Student: The target is a DUF1659 domain-containing protein from Bacillota: MAVIATPVEATLQIVVQTGTGDNGRPITRTRSFRNLKTSAPDADVMEVAKALAGLQNYPVDSFRKVVEIELTEQ

The starting antibody Fv, numbered sequentially along each chain, is: VH: QITLKESGPTLVKPTQTLTLTCTVSGFSVKNHFVHWIRQPPGKALEWLGVINPKGETNYNAAFMSRLTITKDNSKNQVVLTMNNMDPVDTATYYCARTGDGHISLKYWGQGTLVTVSS VL: DIQMTQSPSSLSASVGDRVTITCKASQDVFGELAWYQQKPGKAPKLLIYDADSRATGVPDRFSGSGYGTDFTFTISSLQPEDIATYFCQQELTKTLTFGQGTKLEIK

Modelled complex:
Amino acid sequence: MAVIATPVEATLQIVVQTGTGDNGRPITRTRSFRNLKTSAPDADVMEVAKALAGLQNYPVDSFRKVVEIELTEQ
Amino acid sequence: QITLKESGPTLVKPTQTLTLTCTVSGFSVKNHFVHWIRQPPGKALEWLGVINPKGETNYNAAFMSRLTITKDNSKNQVVLTMNNMDPVDTATYYCARTGDGHISLKYWGQGTLVTVSS
Amino acid sequence: DIQMTQSPSSLSASVGDRVTITCKASQDVFGELAWYQQKPGKAPKLLIYDADSRATGVPDRFSGSGYGTDFTFTISSLQPEDIATYFCQQELTKTLTFGQGTKLEIK
């Protein structure tokens, strides 16, 4: 009985800085870009992420990829 | 309580330079992005530009040749300067700030109508 | 620049009606879209951010949906105080762009 893990959805997240709190720490917002191909190599995902970040006014804190995995038995 | 208020002349002659000041309360301009937007009477909103905490600016390309945004952190003010005003620049001018944790413009000044005519 | 086109440019409806306004972006803006209400002589008020999230204090009769280029704003049951002009605005790119607005009247 084998368990198969199948990626079914991927989301690119770009965390941006929208301000600075009174304590000096960044105020951030996560921007989500859904419908990323689950088979896309991470290098290609990062290239897209950098292009999207370059289009807008807020500096990037971090880039994330969130992958939803479906588990099935065979 | 977060507020923004635009102040400056309400009547400007063609070719003159417009200077508007956005005075803010409830937050520090050293810590937040502040945007300028205008609305010609009966028309759509037009984004003019933004100044960030470091004092760096991005401008709408349609206006960038005559537009300058600066700020004074000690006075908590952001200043819009627009050269060579024309009657088509007649509009209500707003300053605005993003909400906390999102990039949409949540906090707006009441706006100031600037009329450009001879 | 990304152009935002709203439909209709004006509309008239009765109290209690379901009102739908659409916004089309000239390019994919993903979910980076906001909706604003503006009453005469007033600054815009943010209603919806991230295409479908209500801003704090906004009644739940206001909703948004869409992803990519086609977006919908809905008032589920129109109230008399909802007389206003409604705008969409994309926030994907450095130059923010707004729809031309939809003027909503009560008949």

Tutor: None of these binders has been made or assayed, so all structures and outcomes are predictions.

Student: Is the interaction likely to be reinforced by H:F33S + L:Y49D + L:L92D, where H: and L: mark the antibody's heavy and light chains?

Tutor: No, it is predicted to be badly undermined, so the start remains the current lead. Originally, H:Phe33 rests against target Thr18, Tyr58 and Pro59, L:Leu92 meets target Phe33, and L:Tyr49 has no stable contact. Replacing hydrophobic contacts with polar groups may be the problem, but the new complex is too uncertain to interpret.

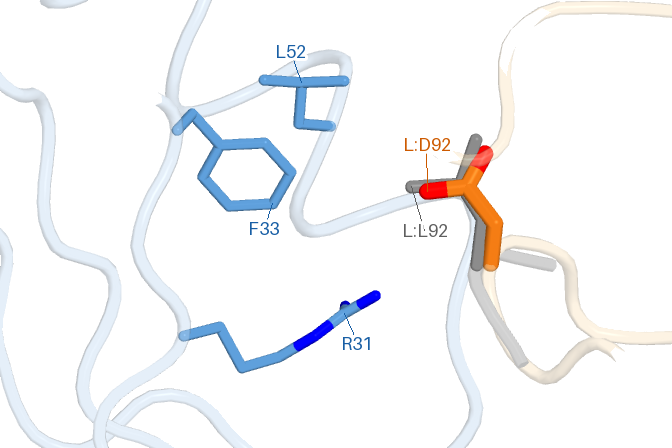
L:L92D is shown near target Arg31, Phe33 and Leu52, with the old side chain gray, the new one orange and the target blue. Only one of the repeated predictions is pictured each time, with dashes for its possible hydrogen bonds; the text counts only contacts that most of the models share.

Student: How does L:E32F fare against the current lead?

Tutor: It fares better in the predictions and becomes the current lead. In CDR-L1, L:Glu32 gives up a salt bridge to target Arg31, and the new ring lies against target Arg31 and Phe33, while L:Leu92 loses touch with the latter. An aromatic face probably suits this patch better than a charge does.

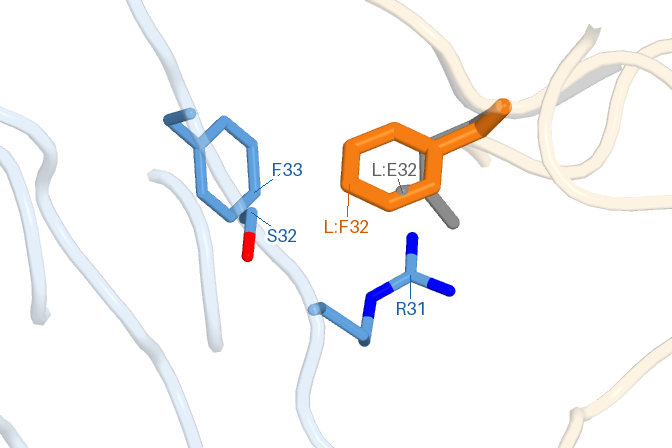
L:E32F is shown with target Arg31, Ser32 and Phe33.

Student: Does H:F33Y + H:I103V + L:K94T undermine what the current lead does well?

Tutor: No, it is predicted to build on it, and all three edits carry forward. H:Tyr33 keeps target Thr18 and Tyr58 but drops Pro59, and H:Val103 keeps target Tyr58 but drops Arg29. L:Thr94 covers less surface than lysine, yet its hydroxyl bonds to the backbone of target Asn57. Elsewhere, L:Leu92 reaches target Leu55, and H:His35 loses its hydrogen bond to target Tyr58. No single edit can take the credit.

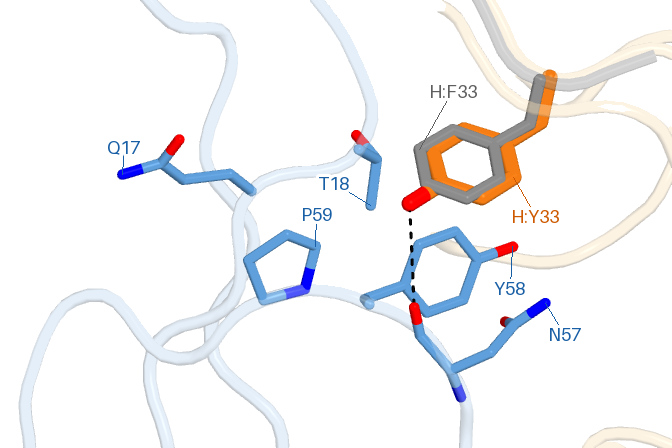
H:F33Y is shown with target Thr18, Tyr58 and Pro59.

Student: Is binding better after H:G101P + H:H102I + H:V103I, or not?

Tutor: Better, yes, as modelled, and this becomes the current lead. In CDR-H3, H:Ile102 settles against target Arg29, which histidine only grazed, and H:Ile103 reaches target Thr18 as well as Tyr58. H:Pro101 brushes more of the target's strands than glycine did. The unchanged H:Asp100 now hydrogen-bonds to target Thr18 and touches Ile27, perhaps because the loop is stiffer and better seated.

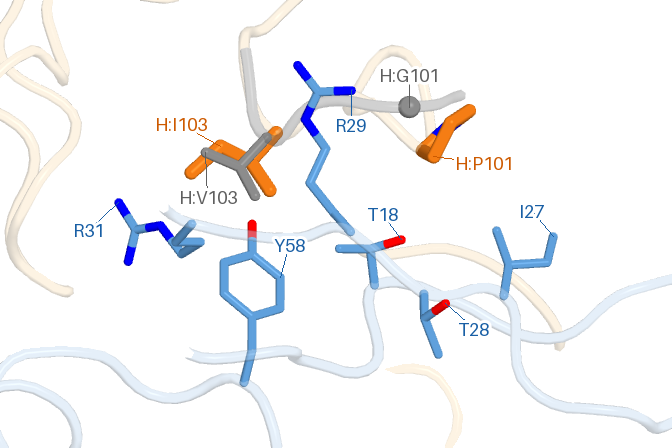
H:V103I and H:G101P are shown with target Thr18, Ile27, Arg29 and Tyr58.

Student: Is H:T98V + H:D100G + L:T94K likely to reinforce the interaction?

Tutor: No, it likely undermines it severely, and the edits are dropped. H:Val98, like threonine, makes only glancing contact. H:Gly100 bonds to target Thr18 through its backbone but loses aspartate's packing against Thr18 and Ile27. L:Lys94 spreads across target Leu55 to Asn57 but lacks threonine's hydroxyl bonds. Either loss could matter.

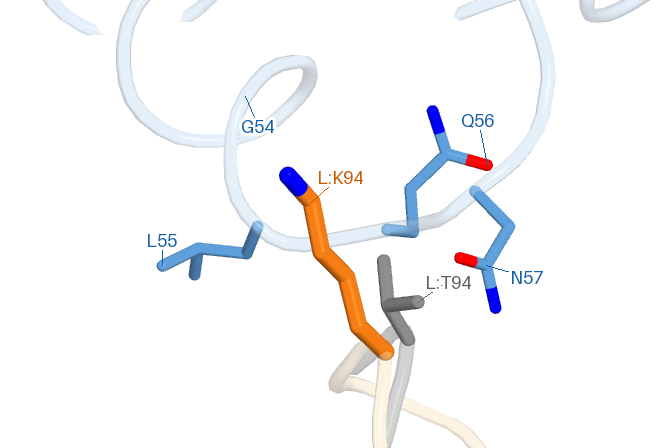
L:T94K is shown with target Leu55, Gln56 and Asn57.

Student: Briefly, how does H:N58H + H:T98V + L:T94K fare?

Tutor: Far worse, by prediction, so the current lead stays. H:His58 touches target Asn57 without asparagine's hydrogen bond, H:Val98 remains marginal, and L:Lys94 again removes the hydroxyl. H:Asp100, though unedited, loses target Thr18 and Ile27.

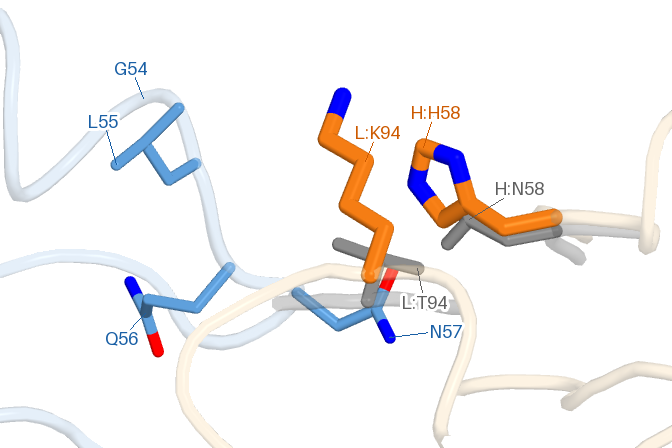
L:T94K and H:N58H are shown with target Leu55, Gln56 and Asn57.

Student: Does H:N58H alone undermine the current lead?

Tutor: No, it is expected to keep pace, without replacing it. The hydrogen bond to target Asn57 goes while contact remains, so that bond seems dispensable. Suspicion for the previous design therefore falls on H:T98V, L:T94K or their combination.

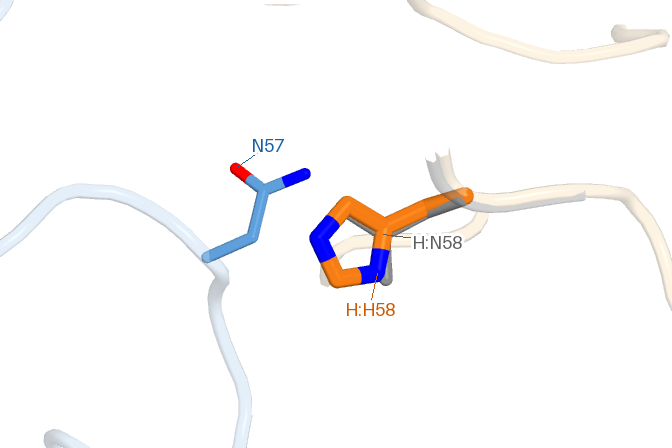
H:N58H is shown with target Asn57.

Student: Is binding better after H:N31A + H:T98L + L:F32V?

Tutor: No, predicted binding is worse, and the current lead holds. H:Ala31 keeps the backbone bond to target Thr20 but loses the packing there and the hydrogen bond to Asp22. L:Val32 reaches target Phe33 but no longer Arg31. The bulkier H:Leu98 presses against target Thr18, Arg29 and Tyr58, while H:Asp100 trades target Thr18 and Ile27 for a salt bridge with Arg29. The gains apparently fail to cover the losses.

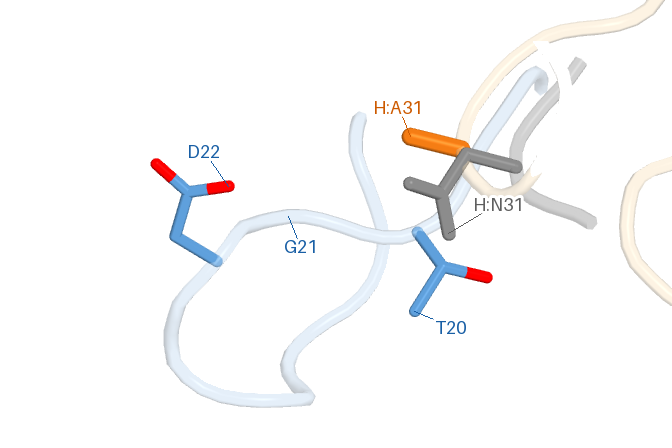
H:N31A is shown with target Thr20, Gly21 and Asp22.

Student: Is the interaction likely to be reinforced by H:N58S?

Tutor: No, it is likely left as is, and asparagine stays. Serine keeps the hydrogen bond to target Asn57 and loses the packing, the reverse of histidine. This CDR-H2 position appears tolerant.

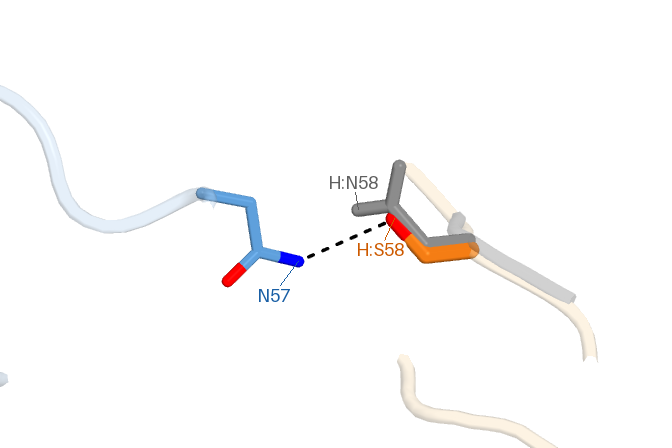
H:N58S is shown with target Asn57.

Student: How does H:P53G + H:D100N + H:P101M compare with the current lead?

Tutor: It is predicted to fare worse and is set aside. H:Gly53 loses proline's faint contact with target Gly19 and Thr20. H:Asn100 leaves target Thr18 and Ile27, and both it and H:Met101 form backbone bonds to target Arg29, which loses its salt bridge with L:Asp50. This suggests a less favorable arrangement of CDR-H3.

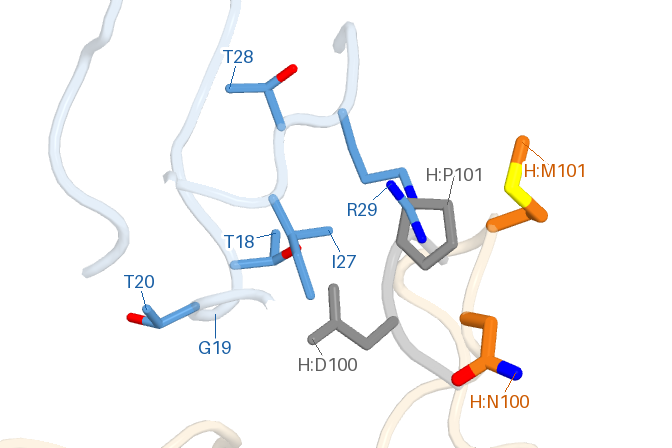
H:D100N and H:P101M are shown with target Thr18, Ile27 and Arg29.

Student: Does H:Y33L undermine what the current lead does well?

Tutor: Yes, the predicted loss is large, so tyrosine stays. Leucine still meets target Tyr58 but misses Thr18, and H:Asp100 loses its hydrogen bond to that threonine. This lone edit suggests that hydrophobicity is not enough here: a broad ring in CDR-H1 spans both target residues and may help position CDR-H3.

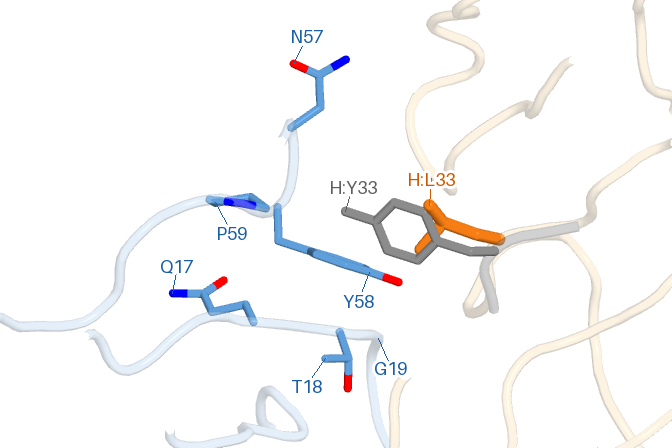
H:Y33L is shown with target Thr18, Tyr58 and Pro59.

Student: Is binding better after L:D50Y + L:E91A + L:T93S, or not?

Tutor: No, it is computed to be far worse, and nothing carries forward. L:Tyr50 exchanges the salt bridge with target Arg29 for a bond to the backbone of Ser32. L:Ala91 retains its backbone bond to target Arg31, and L:Ser93 still skims target Leu55. H:Asp100 also loses target Thr18 and Ile27. Removing acidic groups near the target's arginines is plausibly costly.

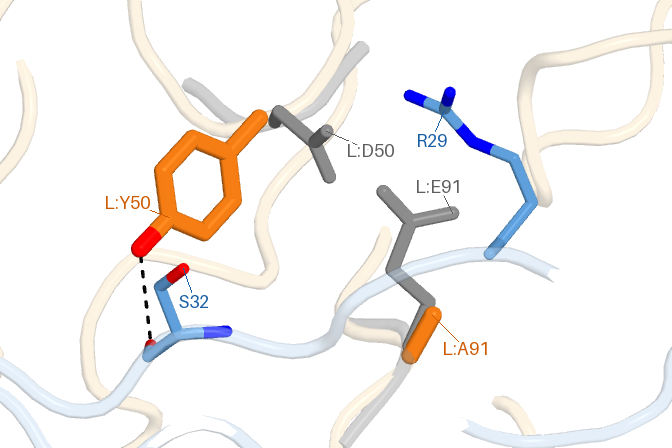
L:D50Y and L:E91A are shown with target Arg29 and Ser32.

Student: Is H:Y33D + H:N58T + L:L92T likely to reinforce the interaction?

Tutor: No, it is expected to weaken it greatly, leaving the current lead in place. H:Asp33 hydrogen-bonds to target Tyr58 but loses the ring's packing, and H:Asp100 lets go of target Thr18. H:Thr58 still bonds to target Asn57, while L:Thr92 swaps target Leu55 for a backbone bond to Arg31. Given H:Y33L, the missing ring is a likely contributor.

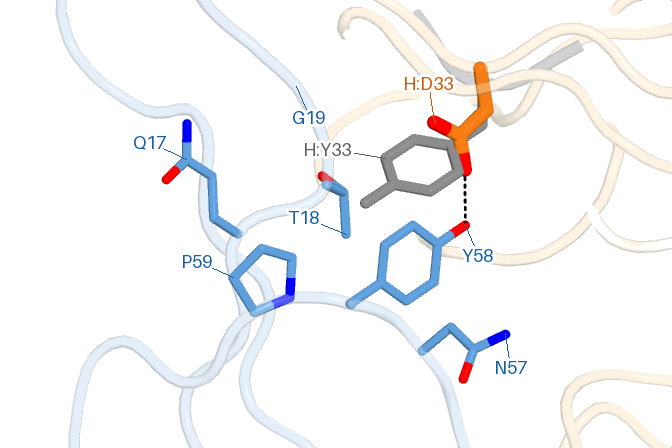
H:Y33D is shown with target Thr18, Tyr58 and Pro59.

Student: How does H:D100S + H:I102W + H:I103V fare?

Tutor: Worse in the predictions, so it is not kept. H:Ser100 loses target Thr18 and only brushes Ile27. H:Trp102, despite its size, makes less contact with target Arg29 than isoleucine does. H:Val103 keeps target Tyr58 but exchanges Thr18 for Arg29. That valine also appears in an earlier improved design, so it need not be the cause.

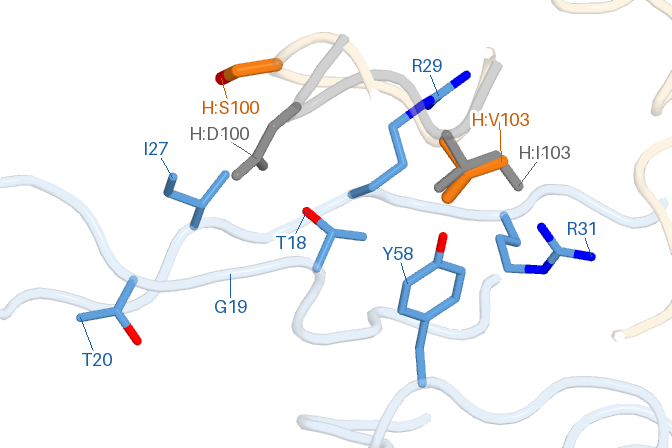
H:I103V and H:D100S are shown with target Thr18, Ile27, Arg29 and Tyr58.

Student: Does H:Y33L + L:D50R + L:L92T undermine the current lead?

Tutor: Yes, severely, by prediction, and it is discarded. The new contacts cannot be placed reliably. The edits remove the ring over target Thr18 and Tyr58, the acid paired with Arg29 and the leucine beside Leu55. L:Arg50 might also repel target Arg29.

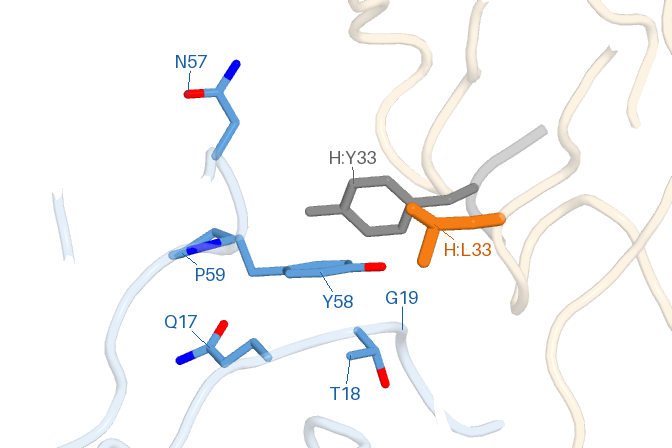
H:Y33L is shown with target Thr18, Asn57 and Tyr58.

Student: Which design is best overall?

Tutor: The fourth, which is predicted to bind far better than the start, with a confidently modelled interface. Its net edits are H:F33Y + H:G101P + H:H102I + L:E32F + L:K94T, and its sequence is: VH: QITLKESGPTLVKPTQTLTLTCTVSGFSVKNHYVHWIRQPPGKALEWLGVINPKGETNYNAAFMSRLTITKDNSKNQVVLTMNNMDPVDTATYYCARTGDPIISLKYWGQGTLVTVSS VL: DIQMTQSPSSLSASVGDRVTITCKASQDVFGFLAWYQQKPGKAPKLLIYDADSRATGVPDRFSGSGYGTDFTFTISSLQPEDIATYFCQQELTTTLTFGQGTKLEIK

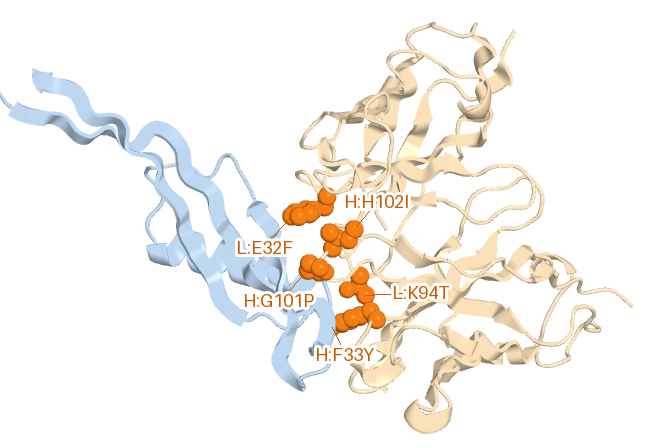
The final complex is shown with the target pale blue, the binder pale orange and side chains that differ from the start as orange spheres.

Student: What does this target want from a binder?

Tutor: The predictions most clearly favor aromatic rings, with single edits supporting H:Tyr33 across target Thr18 and Tyr58, and L:Phe32 against target Arg31 and Phe33.

Grouped edits give more tentative support for the rest. In CDR-H3, the predictions favor H:Asp100 at target Thr18, a rigid H:Pro101, and the branched hydrophobic H:Ile102 and H:Ile103 at target Arg29 and Tyr58. In the light chain, they favor acidic L:Asp50 at target Arg29, hydrophobic L:Leu92 at target Leu55, and the hydroxyl of L:Thr94 on the backbone of target Leu55 and Asn57.

H:Asn58 can be histidine or serine with little predicted effect. The changes to avoid are losing either ring, stripping acids from beside the target's arginines, and pulling CDR-H3 away from target Thr18 and Ile27.